How single side chains shape a nanobody's predicted grip on a bacterial EIIB domain

The most distinctive residue of this site is an arginine in a target loop: a positive charge beside a greasy helix, inviting an acidic partner. The target is the PTS EIIB type-4 domain-containing protein from Bacillota, part of a bacterial sugar-uptake system. The binder is a nanobody, numbered here straight along its chain rather than by an antibody scheme.

Target sequence: MIMTLRIDERLIHGQVIATWLKSLSISHIIVANDAAAKDEVLQKTLKMVLPPEQKCLMKGVEDAIRILRDPRCDDMRILLVTANPADAYSLVKSVKGIPEVNLANYGSITKAKVQGKVTVSGMVYLDSEDIEATNALIGTGIPVFTQKTPSDPKKKLTHIS
Starting nanobody: QVQLVESGGGLVQAGGSLRLSCAASGATSAILLMTWFRQAPGKEREFVAAVLWDDPGTTYLPSVKGRFTISRDNAKNTVYLQMSSLKPEDTAVYYCGGKVINSRRPGEFIDYWGQGTQVTVSS

Computed backbone of the complex, before any changes:
């Protein structure tokens, strides 16, 4: 089953993701990102920051949706990762059983400038397009929050004006 | 826009060492992955090494693992390739490449390339 959907523009962020893997007893990481799915060097290099035994699949968004609809996922503990709010929305609309979304790290490296973005947290910056995608995600009724580590409180997000 | 400039190439005898540098400028905060590739005359460009910009993850071409070390200094926006135990087959033009996540450039895995620096290993 999917334990959480994490939005992280770096996809796999070594020290932080390791803490989440332990806290949620994750058996499989599934990365849903079209660019990463095509880049073997990136995939190999990202996986080097994971424990050697950690299972990790890096797939395009459509392929990830197909995999996540397979009943064999019910016996897994899945950390679902994507790089942006728009892809998170696509996943939430297409995949049953996503319990929550952690908007964990986004906006500092995606697009060239942070100037003029709304600051949601020290790790999350949204331009107008990203606000629309994030509000669409919130509008599905799924809990959307920011949380740096498993021991930190969840900061629930509501509609961003 | 990211600009990449390689330096440190040259002529060296087999068994010798060189350190290549790649200075990045422009919108460098957008970089997720920095790479080295090489191209020998008449051959296709070949992957050599990669490092994550903000994590310790690295990957190497098997034939250079243990001889080459990729590293970075984010304060200087610079990536290095320390080459040791050089062999004549390491002779090539070495290219620095940068990858951004969420790139919308179709068909490209490396978004920015440097001009290259020549490495020549004599026997």
């Amino acid at each position: 089953m999917i334990m959480t959907l994490r939005i992280d523009e770096r996809l796999i962020h070594g020290q932080v993701i390791a803490t989440w893997l332990k806290s949620l007893s994750i058996s499989h990481i599934i990365v849903a990102n079209d660019a990463a799915a095509k880049d073997e060097v990136l995939q190999k290099t990202l996986k080097m920051v994971l424990p050697p035994e950690q299972k990790c699949l890096m797939k395009g968004v459509e392929d990830a949706i197909r995999i996540l609809r397979d009943p064999r996922c019910d016996d897994m503990r899945i950390l679902l990762v994507t790089a942006n709010p728009a892809d998170a929305y696509s996943l939430v609309k297409s995949v049953k059983g996503i319990p929550e979304v952690n908007l964990a790290n986004y906006g500092s490296i995606t697009k060239a400038k942070v100037q003029g973005k709304v600051t949601v947290s020290g790790m999350v910056y949204l331009d107008s397009e990203d606000i629309e995608a994030t509000n669409a995600l919130i509008g599905t009724g799924i809990p959307v929050f920011t949380q740096k580590t498993p021991s930190d409180p969840k900061k629930k997000l509501t509609h961003i004006s | 826009q990211v600009q990449l400039v390689e330096s440190g190439g040259g002529l060296v005898q087999a068994g010798g060492s060189l350190r290549l540098s790649c200075a990045a400028s422009g919108a460098t905060s957008a970089i997720l992955l920095m790479t080295w590739f090489r191209q020998a005359p008449g051959k296709e460009r070949e992957f050599v090494a990669a490092v994550l910009w903000d994590d310790p993850g690295t990957t190497y071409l098997p034939s250079v693992k243990g001889r080459f070390t990729i590293s970075r200094d984010n304060a200087k926006n610079t990536v290095y390739l320390q080459m040791s135990s050089l062999k004549p087959e390491d002779t090539a033009v070495y290219y620095c490449g940068g990858k951004v996540i969420n790139s919308r450039r179709p068909g490209e895995f490396i978004d920015y390339w440097g001009q290259g620096t020549q490495v020549t290993v004599s026997s």

That arginine is the target's Arg10, and the nanobody's Asp54 forms a salt bridge with it. Nearby, binder residues Leu32, Leu33 and Leu52 cover the target helix around Leu42, Thr45 and Leu46. Asp55 hydrogen-bonds to the backbone of the target's Gly14, Thr59 sits by Lys44 and Thr45, Lys99 pairs with Asp39, and Ile101 rests on Ile109. Structures and binding effects alike are computed here, not measured. Each design below is compared with the baseline, the best design so far.

1. Thr59, in CDR2, lies against the target's Lys44 and hydrogen-bonds to Thr45. What happens with a long, positive side chain there, T59R? The edit is predicted to diminish binding, so the baseline stays. The model gives no dependable placement for Arg59, so its new contacts can't be read. A likely reason is that a bulky, positive group fits poorly where a small one sat beside a lysine.

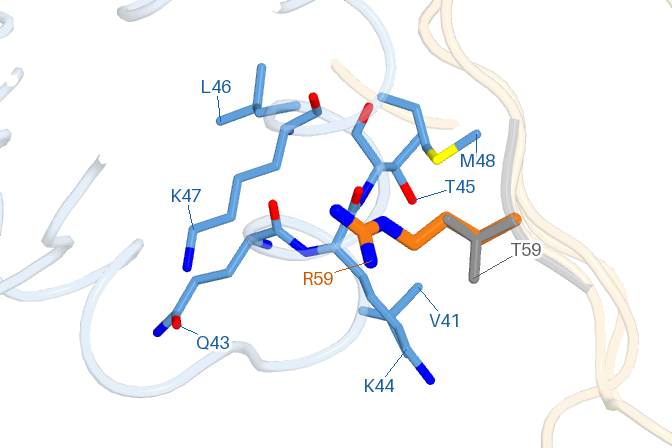
T59R overlaid on the baseline pose, with the old side chain gray, the new one orange and target residues including Lys44 and Thr45 blue. In every panel, a dashed line is a polar contact in that particular model; some don't hold up in repeat predictions, and the text doesn't count them.

2. Can two small changes, A30S + D55G, be absorbed together? This pair is predicted to diminish binding greatly, and the baseline is kept. In the baseline, Ala30 in CDR1 only grazes the target's Ile109, while the Asp55 side chain hydrogen-bonds to Gly14's backbone. Glycine has no side chain with which to make that bond, which may matter here, but the pair alone can't divide the blame.

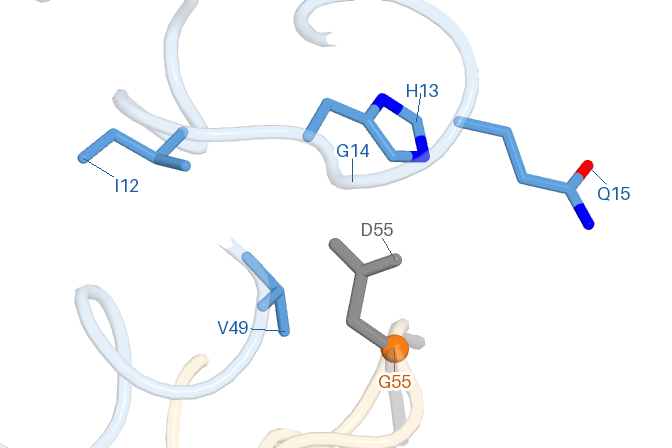
D55G overlaid on the baseline pose, near the target's His13, Gly14 and Val49.

3. Gly57 in CDR2 lightly meets the target's Thr45, Met48 and Val49, and Lys99 in CDR3 forms a salt bridge with Asp39. What if the first grows and the second loses its charge, G57L + K99A? Binding is predicted to diminish greatly, and the baseline is unchanged. Alanine can't pair with Asp39, and leucine may be too large for glycine's place. Which edit costs more is unknown.

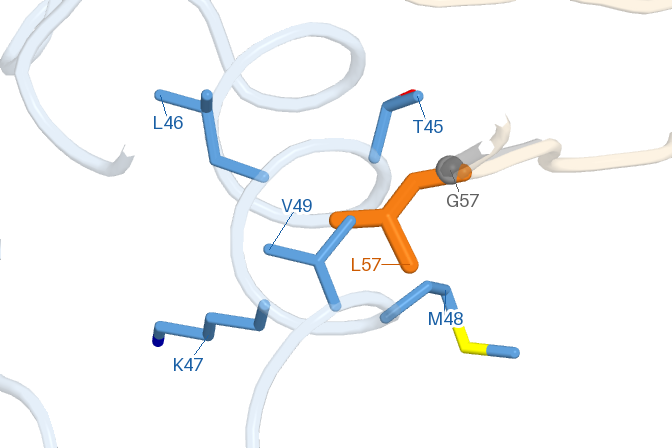
G57L overlaid on the baseline pose, near the target's Thr45, Met48 and Val49.

4. What do P56H + T58V do at the far side of CDR2? Together they are predicted to boost binding, and this design becomes the new baseline. The direct contacts hardly change: residue 56 still brushes the target's Val49, and residue 58 still brushes Thr45 and Met48. Elsewhere, Ile31's backbone gains a hydrogen bond to Arg10, and Ile101 now also leans on Glu9. Those gains may help, though how the edits bring them about isn't clear.

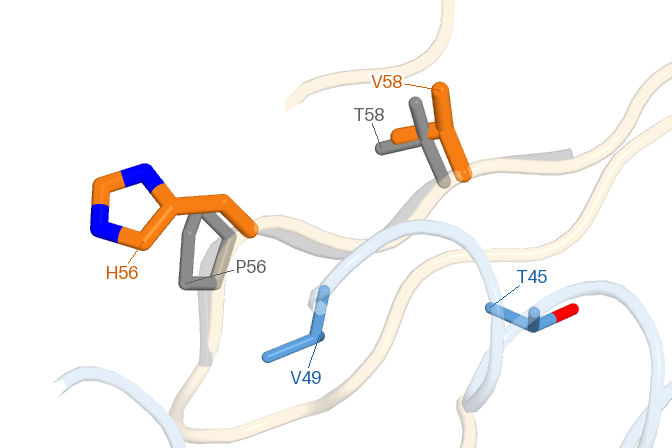
P56H + T58V, near the target's Thr45 and Val49.

5. Asp55 now touches Val49 as well as bonding to Gly14's backbone. Would the same charge on a longer arm, D55E, serve as well? It is predicted to diminish binding, and the baseline holds. Glu55 keeps the hydrogen bond to Gly14 but trades Val49 for the target's His13. The charge is the same, so the extra length is the likely problem.

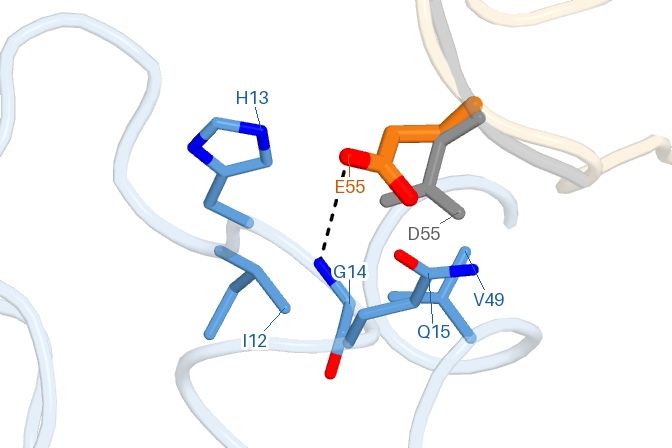
D55E, near the target's His13, Gly14 and Val49.

6. And if the side chain at that position is removed altogether, as in D55G alone? Predicted binding diminishes greatly, so the edit is not carried forward. Gly55 has no steady contact with the target. The losses spread, too: Asp54 no longer bridges to Arg10, and Thr59 leaves Lys44, while His56 settles on Gln15. Losing the acidic side chain probably costs both its own bond and its neighbors' placement.

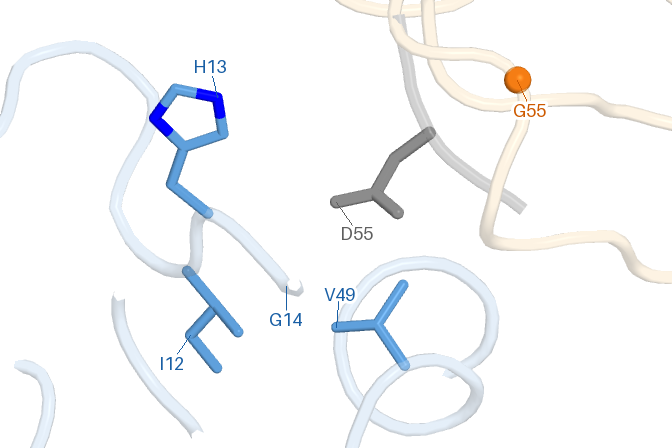
D55G, near the target's His13, Gly14 and Val49.

7. Ser29 in CDR1 uses its backbone to hydrogen-bond with Arg10, and Ala50 in CDR2 sits lightly near Val41 and Thr45. Is there room for larger side chains at both, S29N + A50I? The pair is predicted to diminish binding greatly; the baseline remains. Neither new residue is placed dependably. Added bulk is a plausible cause, but the two edits can't be separated.

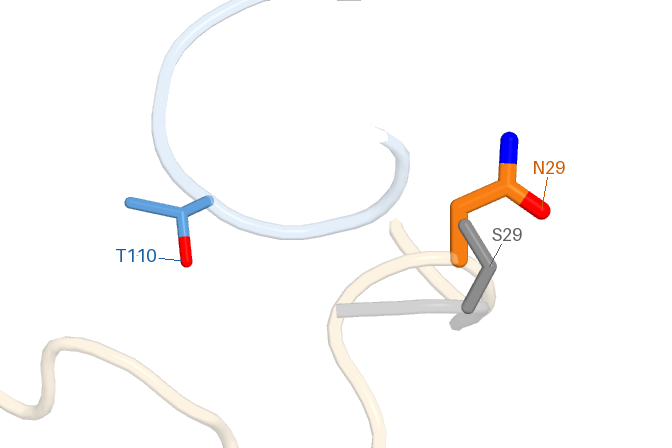
S29N, near the target's Thr110.

8. Leu33 in CDR1 rests on the target's Leu42 and Thr45, and Leu52 in CDR2 on Thr45 and Leu46. Could polar side chains do this work, L33N + L52N? They are predicted to diminish binding greatly, and the baseline stands. Asparagine is smaller and polar, so it likely covers this greasy surface less well. The model offers no reliable new contacts for either residue.

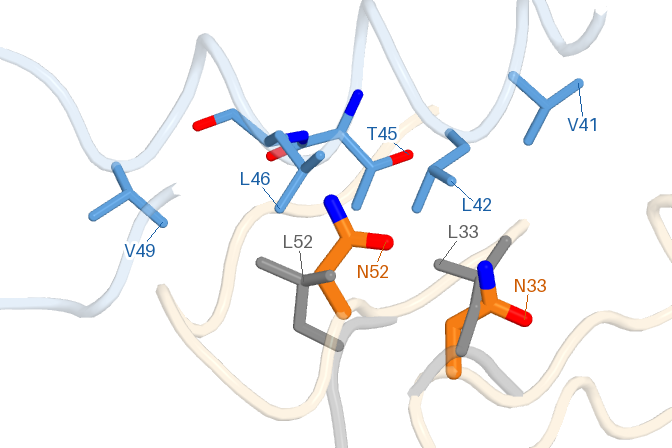
L33N + L52N overlaid on the baseline pose, near the target's Leu42, Thr45 and Leu46.

9. Gly57 and Val58 both skim the target helix at Thr45 and Met48, with Gly57 reaching Val49 too. What follows from a large aromatic ring beside a polar chain, G57W + V58Q? A large drop: the pair is predicted to diminish binding, and the baseline doesn't move. Tryptophan is far bigger than glycine and may not fit, but V58Q could share the cost, and the new arrangement is unresolved.

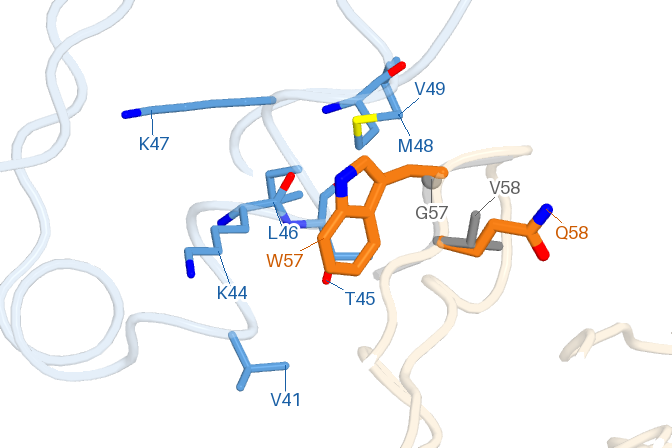
G57W + V58Q overlaid on the baseline pose, near the target's Thr45, Met48 and Val49.

10. Return to the two leucines over Leu42, Thr45 and Leu46. How does the site take a charge and a polar ring, L33E + L52H? This design is predicted to diminish binding greatly, leaving the baseline in place. A negative charge facing the target's Leu42 is likely unfavorable, and histidine is a more polar cover than leucine. No trustworthy contacts emerge for either, and their shares are unknown.

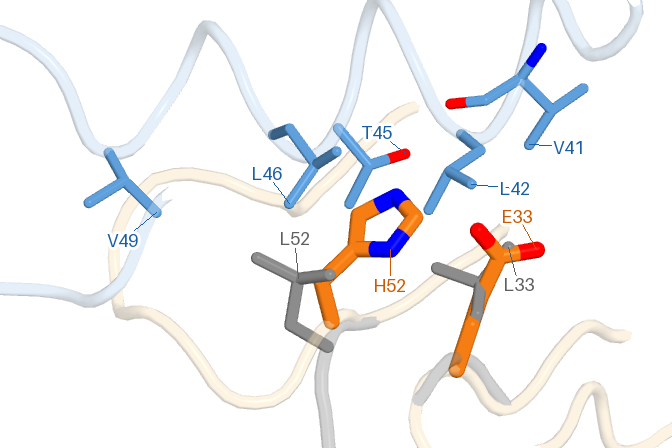
L33E + L52H overlaid on the baseline pose, near the target's Leu42, Thr45 and Leu46.

11. Ser29's backbone bonds to Arg10, and its neighbor Leu32 covers Leu42. What does S29R + L32G do to this stretch of CDR1? It is predicted to diminish binding greatly, and the baseline is retained. Glycine can't replace leucine's greasy cover, and an added arginine near the target's own Arg10 may repel it. The modelled position is uncertain, and the edits were made together.

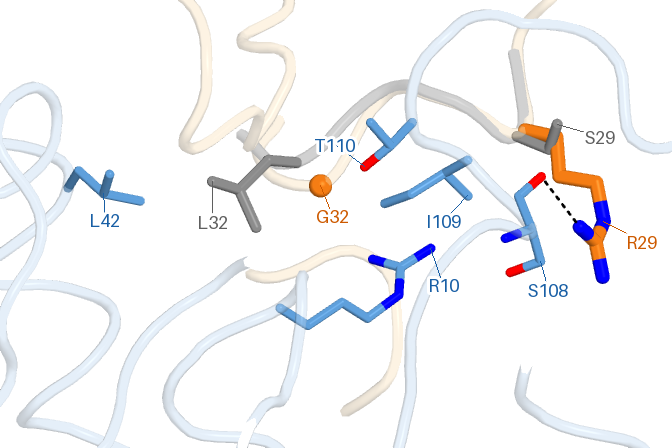
S29R + L32G, near the target's Arg10, Leu42 and Ile109.

12. Thr59 hydrogen-bonds to both the backbone and the side chain of the target's Thr45, and touches Lys44. Would an uncharged but longer polar group, T59Q, manage the same? The edit is predicted to diminish binding, so threonine stays in the baseline. Gln59 still lies along Lys44, yet both bonds to Thr45 are gone. The longer chain probably doesn't suit this short reach.

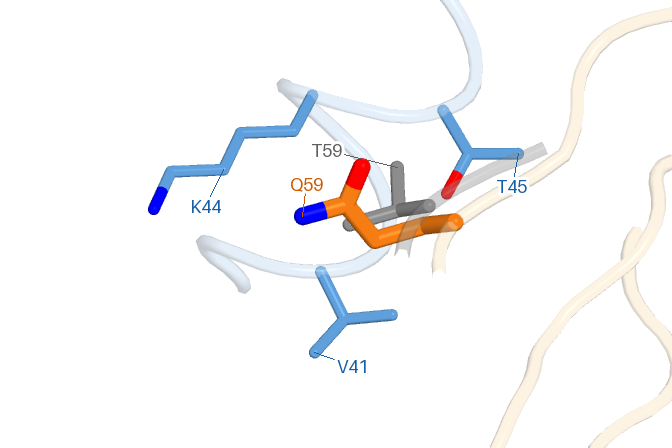
T59Q, near the target's Lys44 and Thr45.

13. Asp54 bridges to Arg10, while Asp55 holds Gly14's backbone and touches Val49. What if the first charge is reversed and the second removed, D54R + D55G? Binding is predicted to diminish greatly, and the baseline persists. Arginine facing arginine should repel. D55G alone already brings a large predicted loss, however, so this design can't show how much D54R adds.

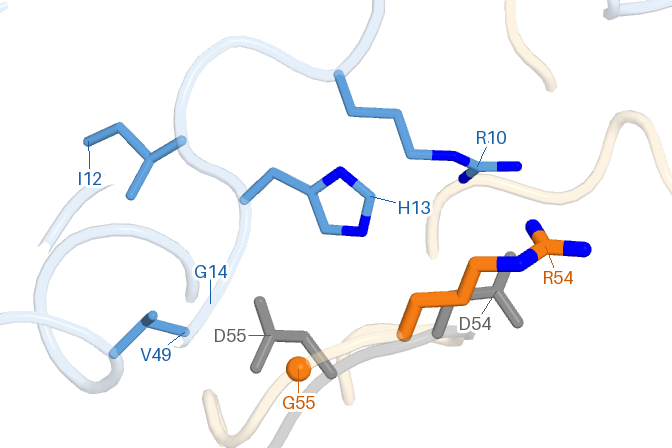
D54R + D55G overlaid on the baseline pose, near the target's Arg10, Gly14 and Val49.

14. Could a larger hydrophobic residue at position 33 cover Leu42 and Thr45, while a different small polar group takes position 59, L33W + T59N? Together they are predicted to diminish binding greatly, and neither edit is kept. Tryptophan is greasy but much bulkier than leucine, so crowding is a fair guess. The model doesn't settle where either side chain goes, and T59N may contribute.

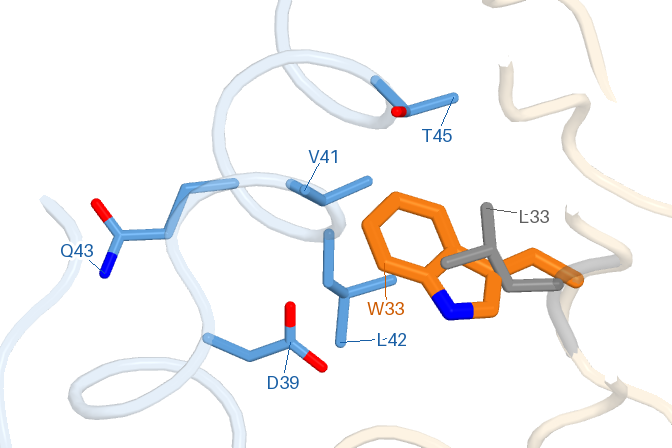
L33W overlaid on the baseline pose, near the target's Val41, Leu42 and Thr45.

15. Ile101 in CDR3 nestles against the target's Glu9, Arg10 and Ile109. Does an aromatic ring, I101F, do better? It is predicted to diminish binding, and isoleucine remains in the baseline. Phe101 keeps Glu9 and Ile109 but loses Arg10, and the backbone hydrogen bonds from Ser29 and Ile31 to Arg10 vanish as well. The larger, flat ring probably disturbs the packing around that arginine.

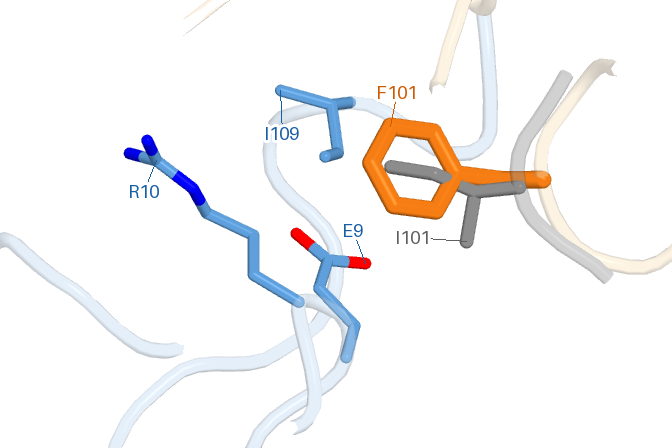
I101F, near the target's Glu9, Arg10 and Ile109.

16. Ala30 grazes Ile109 at the edge of CDR1. What does one small polar group do there, A30S on its own? It is predicted to boost binding, and the edit joins the baseline. Ser30 shows no steady contact with the target, so the contacts don't explain the gain. The result does suggest that D55G, not A30S, drove the large loss when the two were paired.

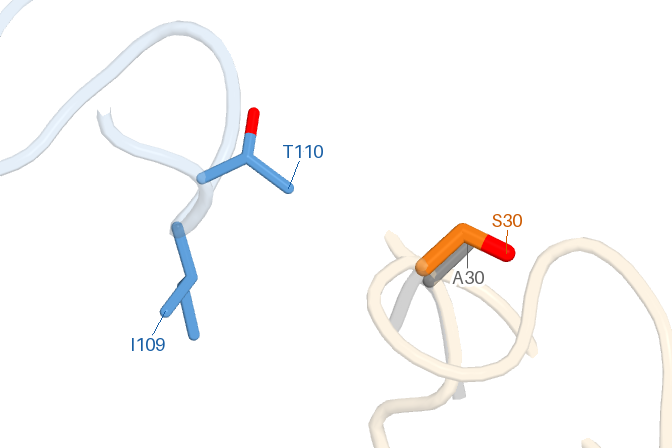
A30S, near the target's Ile109 and Thr110.

17. His56 rests on Val49, and Asn102 in CDR3 grazes Glu9, Ala83 and Tyr106. What comes of H56P + N102S, which restores the original proline and shortens the CDR3 side chain? The pair is predicted to boost binding and becomes the baseline. The whole pose shifts: Ser30 now hydrogen-bonds to Ile109's backbone, and Ser103 touches Thr110 and bonds through its own backbone to Lys111. Thr59 leaves Lys44, and Lys99 leaves Leu42. The new bonds may outweigh those losses, but neither edit can claim the credit alone.

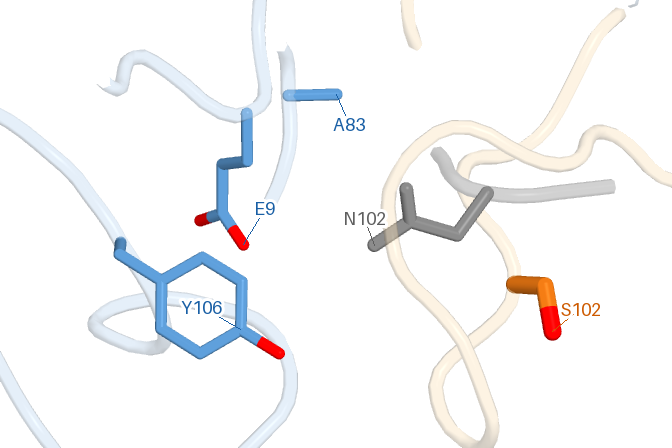
N102S, near the target's Glu9, Ala83 and Tyr106.

This is the best design overall, predicted to bind far better than the start, from which it differs by A30S, T58V and N102S.

Best design: QVQLVESGGGLVQAGGSLRLSCAASGATSSILLMTWFRQAPGKEREFVAAVLWDDPGVTYLPSVKGRFTISRDNAKNTVYLQMSSLKPEDTAVYYCGGKVISSRRPGEFIDYWGQGTQVTVSS

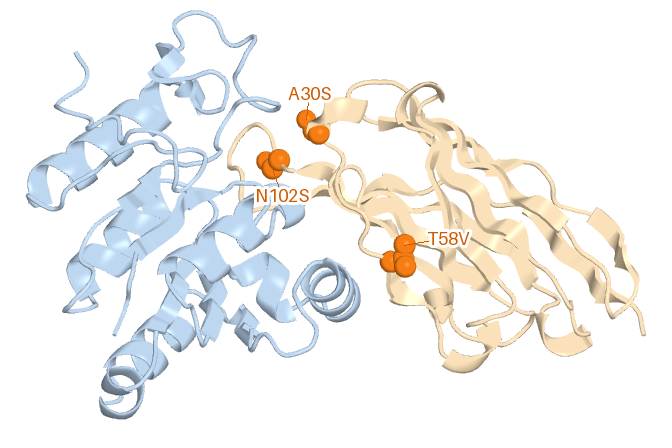
The whole complex, target pale blue and binder pale orange, with the side chains that differ from the start as orange spheres.

What does this target want from a binder, as far as the predictions go? They favor an acidic pair in CDR2. Asp55 is the best-tested position: glutamate is too long and glycine far worse, each on its own. Asp54 answers Arg10, though its replacement was only tried alongside D55G.

Over Leu42, Thr45 and Leu46, they favor medium-sized greasy side chains at 32, 33 and 52. Polar, charged, very bulky or missing side chains there all came with large predicted losses, but always in pairs. Thr59 should stay small and able to hydrogen-bond to Thr45, since arginine and glutamine each fall short alone. Ile101 is preferred to phenylalanine beside Arg10.

Gly57 is best left small, and Lys99 left positive to meet Asp39, though both lessons rest on paired edits. Serine at 30 helps by itself; the gains involving 56, 58 and 102 remain shared. In the best design, Arg105 also pairs with the target's Asp87 and Phe109 covers Ala35 and Leu42, contacts that no edit here has tested. Above all, avoid adding positive charge near Arg10 and Lys44, or bulk where the fit is already close.